The target was a four-helix bundle protein from Prevotellaceae.

Target sequence: MADYKGTYKPKKNTFPKKDSRKDGETEQRTFEGTLKPLMTEEEKKEAQILELSYDFSCRIIRLYKFLNEGKLSKADRDITDALGRQLLRSATSINANMNEAQHPQSDADFLSKASIALKEARESENWLSLLRDNGYLETRASESLLLDCGRINKILITITSKVKKRINGGKD

Starting binder sequence: MRYMTDEEFAAFLDEVVRNPGAVISSLPYIFMLPLSRKRRVLAALESRAGTPEGAAAAAEYRELLEELEREFEEEEE

Predicted complex (target, then binder):
Amino acid sequence: MADYKGTYKPKKNTFPKKDSRKDGETEQRTFEGTLKPLMTEEEKKEAQILELSYDFSCRIIRLYKFLNEGKLSKADRDITDALGRQLLRSATSINANMNEAQHPQSDADFLSKASIALKEARESENWLSLLRDNGYLETRASESLLLDCGRINKILITITSKVKKRINGGKD
Amino acid sequence: MRYMTDEEFAAFLDEVVRNPGAVISSLPYIFMLPLSRKRRVLAALESRAGTPEGAAAAAEYRELLEELEREFEEEEE
């Protein structure tokens, strides 16, 4: 595979099959035990954007640690480290911006912070998709994280749309 | 991190009942409330739906809650 052929296909199983086998080949620590959300689905329905983005940030921190474990080729490790750093920055920025939005100086300032959070949520979705599509993140873990990220995206779209309309005097 | 204490929220609900039209300007900050508190705000706005301002505020806020709830339902399907 000397030349790129238009379809990038990383080597399968960027996660080594196992570093150790303890109890019947369980991999709970690698995708279900480590990346499990902090909140149930019922709790997420009650949650406001600060709680959702905080939980998502914590899950991405665990993902970053997970991506830096295991035996990978140097090239794969360089890739997962680069993508993981980008995802870590963008995901945690969602919560940081919404924290600042709690005490805005104006409606325009609130919209600015929420709009930045939305940009970071869209960027996070892209990094997660790249990790999934190139075999660096298992399907169950990627679907779970993308579900959380998608929920955050939809909420922020709704918030920014409503606030923008209101700032314009409701004239649409 | 706590957005409003119970006392602050109770005072806010009293203001919603007293001045439903003025609460429309607070809608961006209302988005930060948990769903149960958002529903209480809607109920307070609906209690004033006999006025044009109250009816308009209630309709706008109901649409928001329905959009949020719909997103959760769609993800389950």

All structures and binding effects here were computed, and none was tested experimentally.

The first variant was L33K+F72I+E75D. Binder Leu33 had grazed target Gln48, Phe72 in helix 4 had rested against target Lys44, Lys45 and Arg151, and Glu75 had touched target Leu147 and formed a salt bridge with Lys154. As a result of these substitutions, predicted affinity decreased. No reliable pose emerged, and the shorter side chains at 72 and 75 could not be judged apart from the new charge at 33.

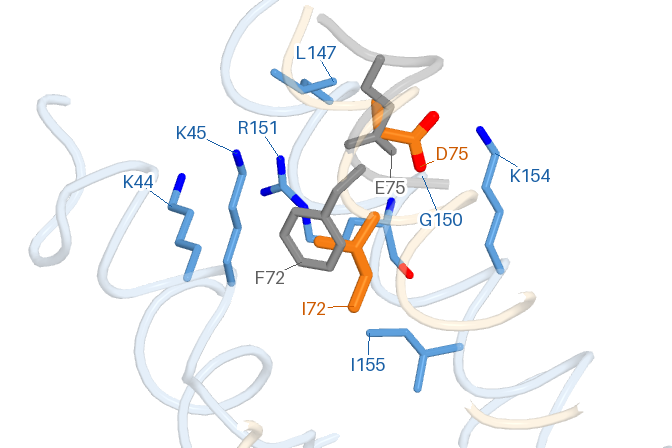
E75D and F72I overlaid on the parent's pose near target Lys45, Arg151 and Lys154, with old side chains gray, new ones orange and target residues blue. Throughout, dashed lines are the polar contacts of just the one model drawn; the text counts only contacts that most of the models share.

Y3E+P28L+P34V replaced binder Pro28, which lay in helix 2 against target Phe110, Val163 and Arg166. In the binder's loops, Tyr3 had brushed target Gln102 and Pro34 had touched target Gln48. The computed verdict was greatly reduced binding. The binder could not be placed confidently, and losing two prolines may have altered its backbone.

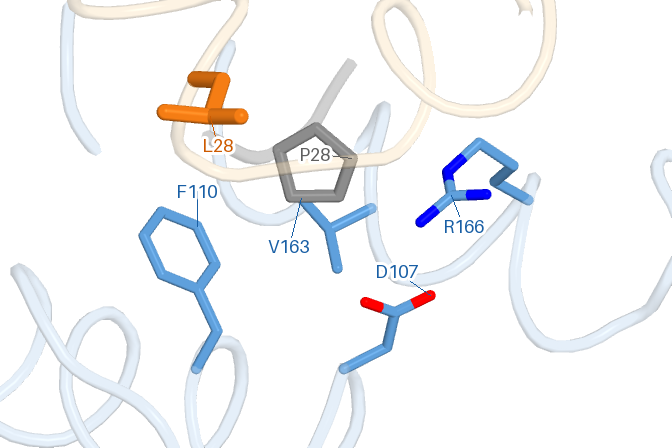
P28L overlaid on the parent's pose near target Phe110, Val163 and Arg166.

M32S+L33I changed binder Leu33 and Met32, a helix 2 residue nestled among target Ile49, Leu50, Met98 and Phe110. The models pointed to a probable loss in affinity. No dependable pose was found. Serine may have offered this hydrophobic patch too little, although L33I could also have been responsible.

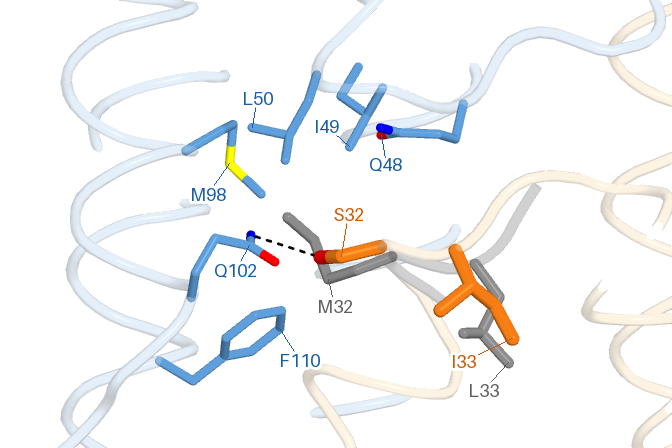
M32S and L33I beside target Gln48, Ile49, Leu50, Met98 and Phe110.

S25E+P34L+E75F altered binder Ser25, whose backbone hydrogen-bonded to target Arg166, along with binder Pro34 and Glu75. With these substitutions, the binder's modeled hold loosened sharply. Its placement was uncertain. Phenylalanine could not keep the salt bridge to target Lys154, one of several possible causes.

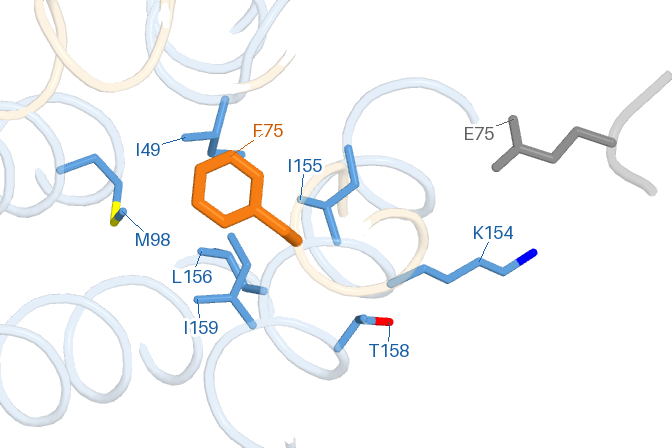
E75F overlaid on the parent's pose near target Lys154, Ile155 and Thr158.

P34W alone replaced the binder's loop proline beside target Gln48. It was expected to weaken binding greatly. No convincing pose remained, and proline's rigidity may have been needed to position the following binder residues, Leu35 and Ser36, for their hydrogen bonds to target Glu46.

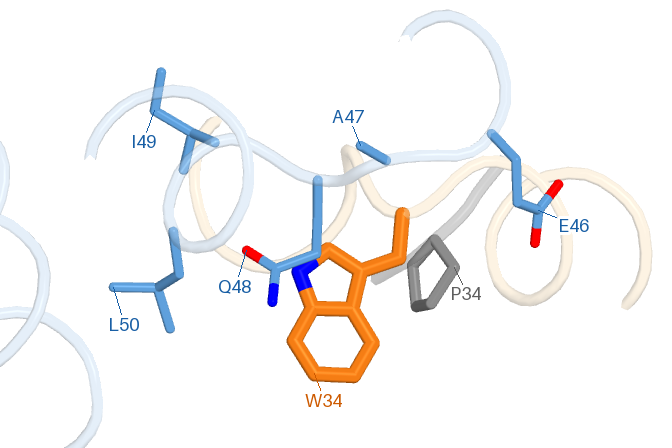
P34W overlaid on the parent's pose near target Glu46, Ala47 and Gln48.

I24D+M32T changed two residues of binder helix 2: Ile24, whose backbone hydrogen-bonded to target Arg166, and Met32 on the hydrophobic patch. For this variant, predicted binding improved, and it became the parent. Asp24 formed a salt bridge with target Arg166, Thr32 touched target Leu50 and Gln102, and binder Leu35 and Lys38 reached target Gln48. These additions may have outweighed the reduced hydrophobic contact, but neither substitution was tried alone.

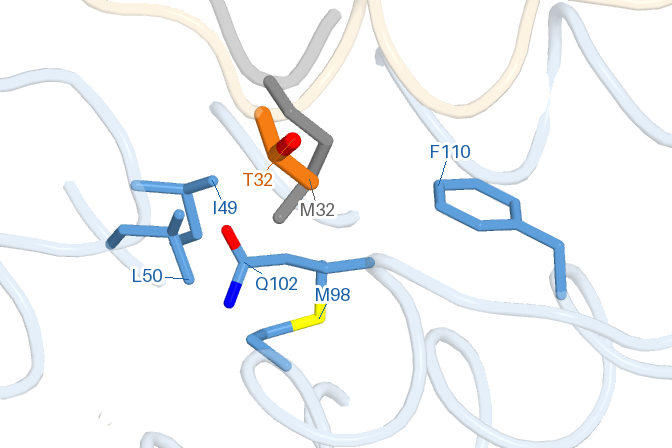
M32T beside target Ile49, Leu50, Met98, Gln102 and Phe110.

L33K was then tried by itself, at a binder loop position that only skimmed target Gln48. As a result, predicted affinity decreased steeply. There was no trustworthy pose, and so faint a contact did not explain the loss.

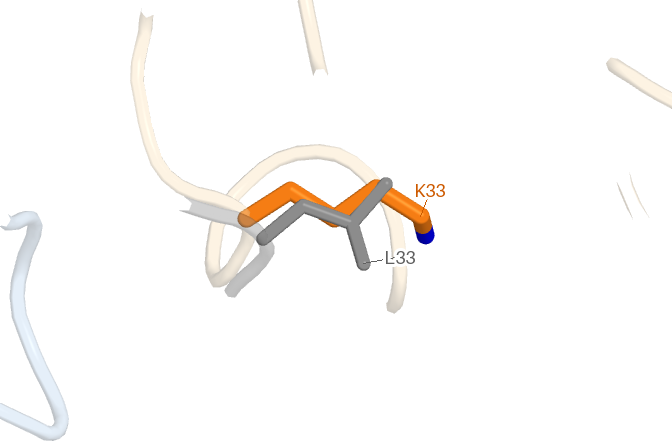
L33K, with no target residue near enough to draw.

E67V+F72G altered binder helix 4, where Glu67 had paired with target Lys162 and Phe72 had lain among target Lys44, Lys45, Leu52, Arg151 and Ile155. The modeled verdict was reduced binding. No pose could be assigned with confidence. Losing the salt bridge and ring, or destabilizing the helix with glycine, could each have contributed.

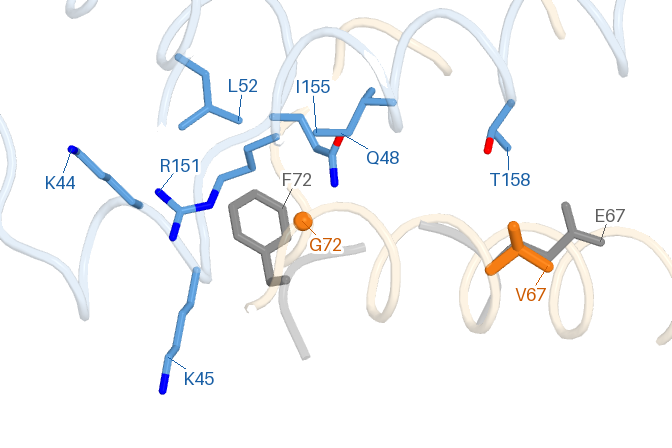
F72G and E67V beside target Lys44, Lys45, Leu52, Arg151 and Ile155.

T32Y replaced the binder threonine touching target Leu50 and Gln102. The prediction read as a large gain in affinity, and this variant became the parent. Tyr32 kept those contacts, added target Gln48, Ile49, Met98, Ala101 and Phe110, and hydrogen-bonded to the Met98 backbone. Its ring probably filled the hydrophobic patch while its hydroxyl anchored it there.

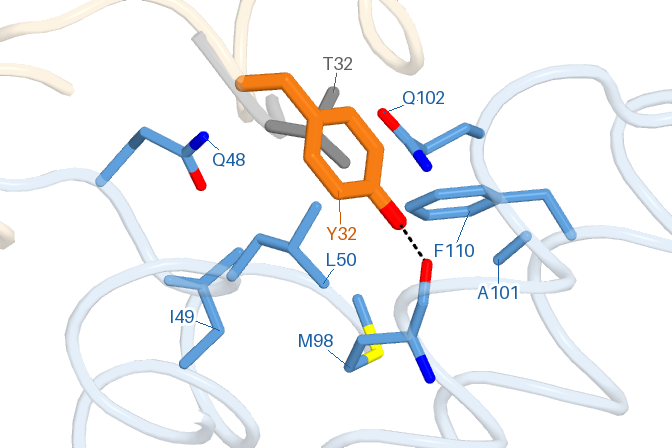
T32Y among target Ile49, Leu50, Met98, Gln102 and Phe110.

P28M+L35M+E71A changed three binder helices. Pro28 had touched target Phe110, Leu35 had met target Lys45 and Glu46, and Glu71 had contacted target Arg151 and Lys154. With these substitutions, the predicted hold tightened, and all three were carried forward. Met28 spanned target Asp107, Phe110 and Val163, Met35 kept a backbone hydrogen bond to target Glu46, and Ala71 sat against target Lys154 and Ile155. Broader nonpolar contact plausibly helped, though no single substitution could be credited.

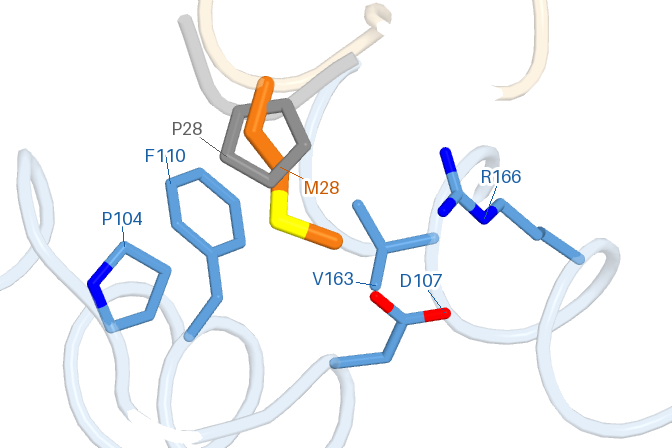
P28M beside target Asp107, Phe110 and Val163.

Y3F+L64R replaced binder Tyr3, now grazing target Gln48, and Leu64, which leaned from helix 4 onto target Lys162. The pair was expected to weaken binding severely. Phe3 met target Gln48 and Glu51, while Arg64 brought a positive charge close to target Lys162. Repulsion was a likely cause, even though binder Glu63 and Glu67 gained salt bridges to that lysine.

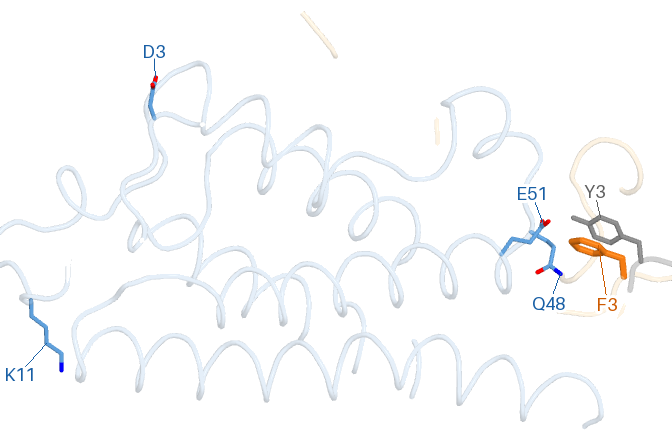
Y3F beside target Asp3, Lys11, Gln48 and Glu51.

F72H exchanged the binder ring lying between target Lys44, Leu52 and their neighbors. For this variant, predicted binding persisted about unchanged, and the parent was kept. His72 still touched target Lys45 and Ile155, and formed hydrogen bonds with the target's Ala47 backbone and, through its own backbone, Arg151. These bonds may have offset the lost packing.

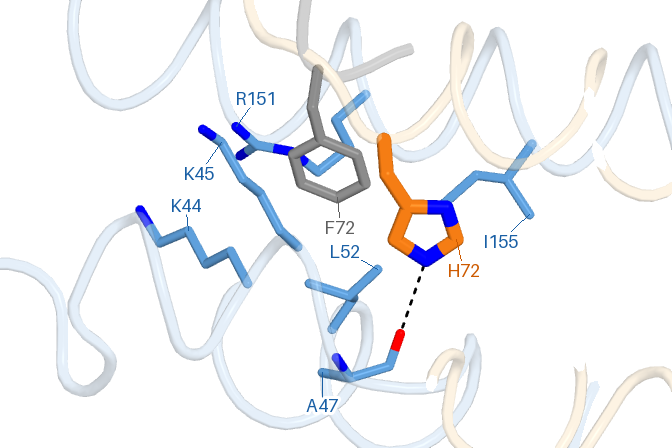
F72H beside target Lys45, Ala47, Arg151 and Ile155.

R2G+L68W+F72Y changed binder Phe72 again, along with Arg2, which had no lasting target contact, and Leu68, set in helix 4 against target Ile155 and Thr158. As a result, computed affinity decreased. Tyr72 kept most of the ring's contacts and hydrogen-bonded to the target's Ala47 backbone, whereas Trp68 lost target Ile155. Tryptophan may have fitted poorly, but its effect was not isolated.

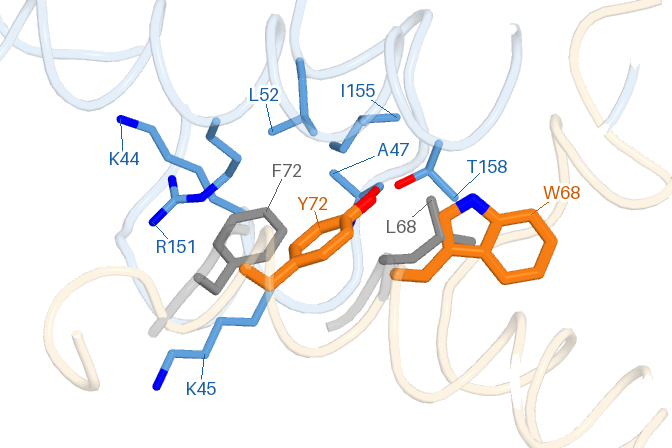
F72Y and L68W beside target Ala47, Leu52, Ile155 and Thr158.

Y32G+E60V+F72D replaced binder Tyr32 on the hydrophobic patch, Phe72 beside target Leu52, and Glu60, a helix 4 partner of target Lys162. The predicted verdict was much weaker binding. The pose shifted, Gly32 only brushed the target, and Val60 made no steady contact. Asp72 gained a salt bridge to target Arg151, apparently too little to repay the loss of two rings and Glu60's salt bridge.

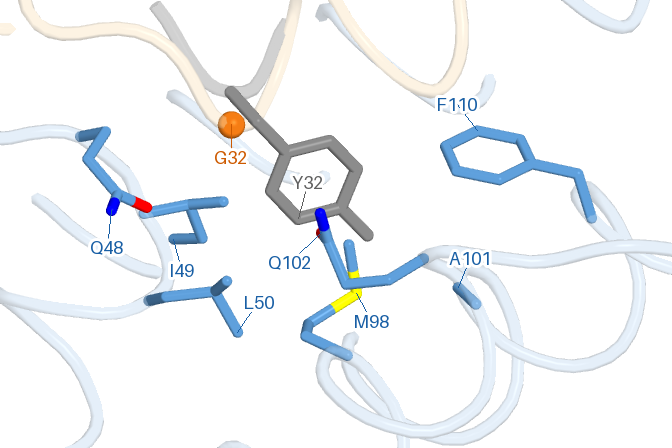
Y32G beside target Gln48, Leu50, Met98, Gln102 and Phe110.

S26W enlarged a binder helix 2 residue that had no consistent target contact. The models suggested no real difference in affinity, and the parent stayed. Trp26 did not engage the target either, which probably explained the result.

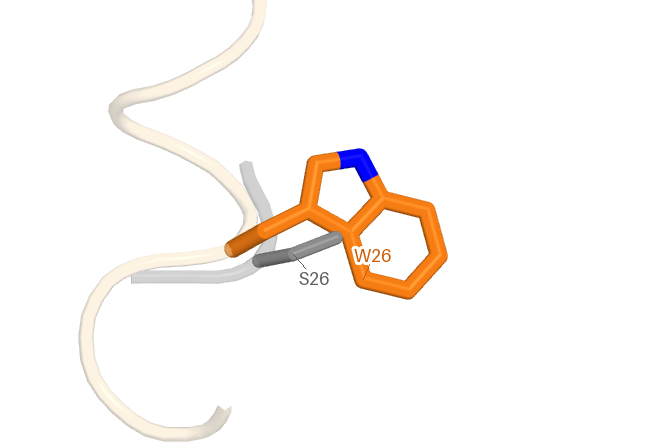
S26W, with no target residue close enough to show.

The best design carried I24D+P28M+M32Y+L35M+E71A and was predicted to bind far better than the start, with a confidently modeled interface.

Final binder sequence: MRYMTDEEFAAFLDEVVRNPGAVDSSLMYIFYLPMSRKRRVLAALESRAGTPEGAAAAAEYRELLEELERAFEEEEE

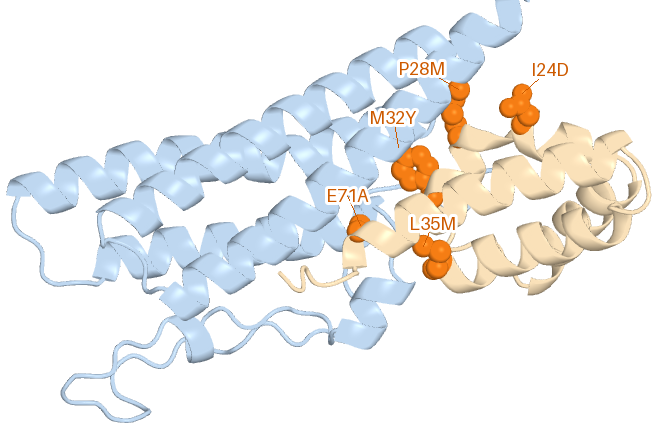
The final complex, with the target pale blue, the binder pale orange and side chains that differ from the start as orange spheres.

The predictions most clearly favored tyrosine at binder position 32, covering target Ile49, Leu50 and Phe110 and hydrogen-bonding to the Met98 backbone. Nonpolar binder Met28 and Phe31 extended that surface to target Val163, while binder residues 35 and 36 hydrogen-bonded to target Glu46, and the backbone at 24 to target Arg166. Along binder helix 4, the favored design set nonpolar Leu64, Leu68 and Ala71 against the target's Lys154 to Lys162 stretch, with phenylalanine or histidine suiting position 72. Acidic binder residues 60 and 75 paired with target Lys162 and Lys154, respectively. The predictions disfavored lysine at binder position 33 and every tested replacement of Pro34. On the weaker evidence of combined substitutions, they also argued against a positive charge at 64, glycine or serine at 32, and losing the ring at 72.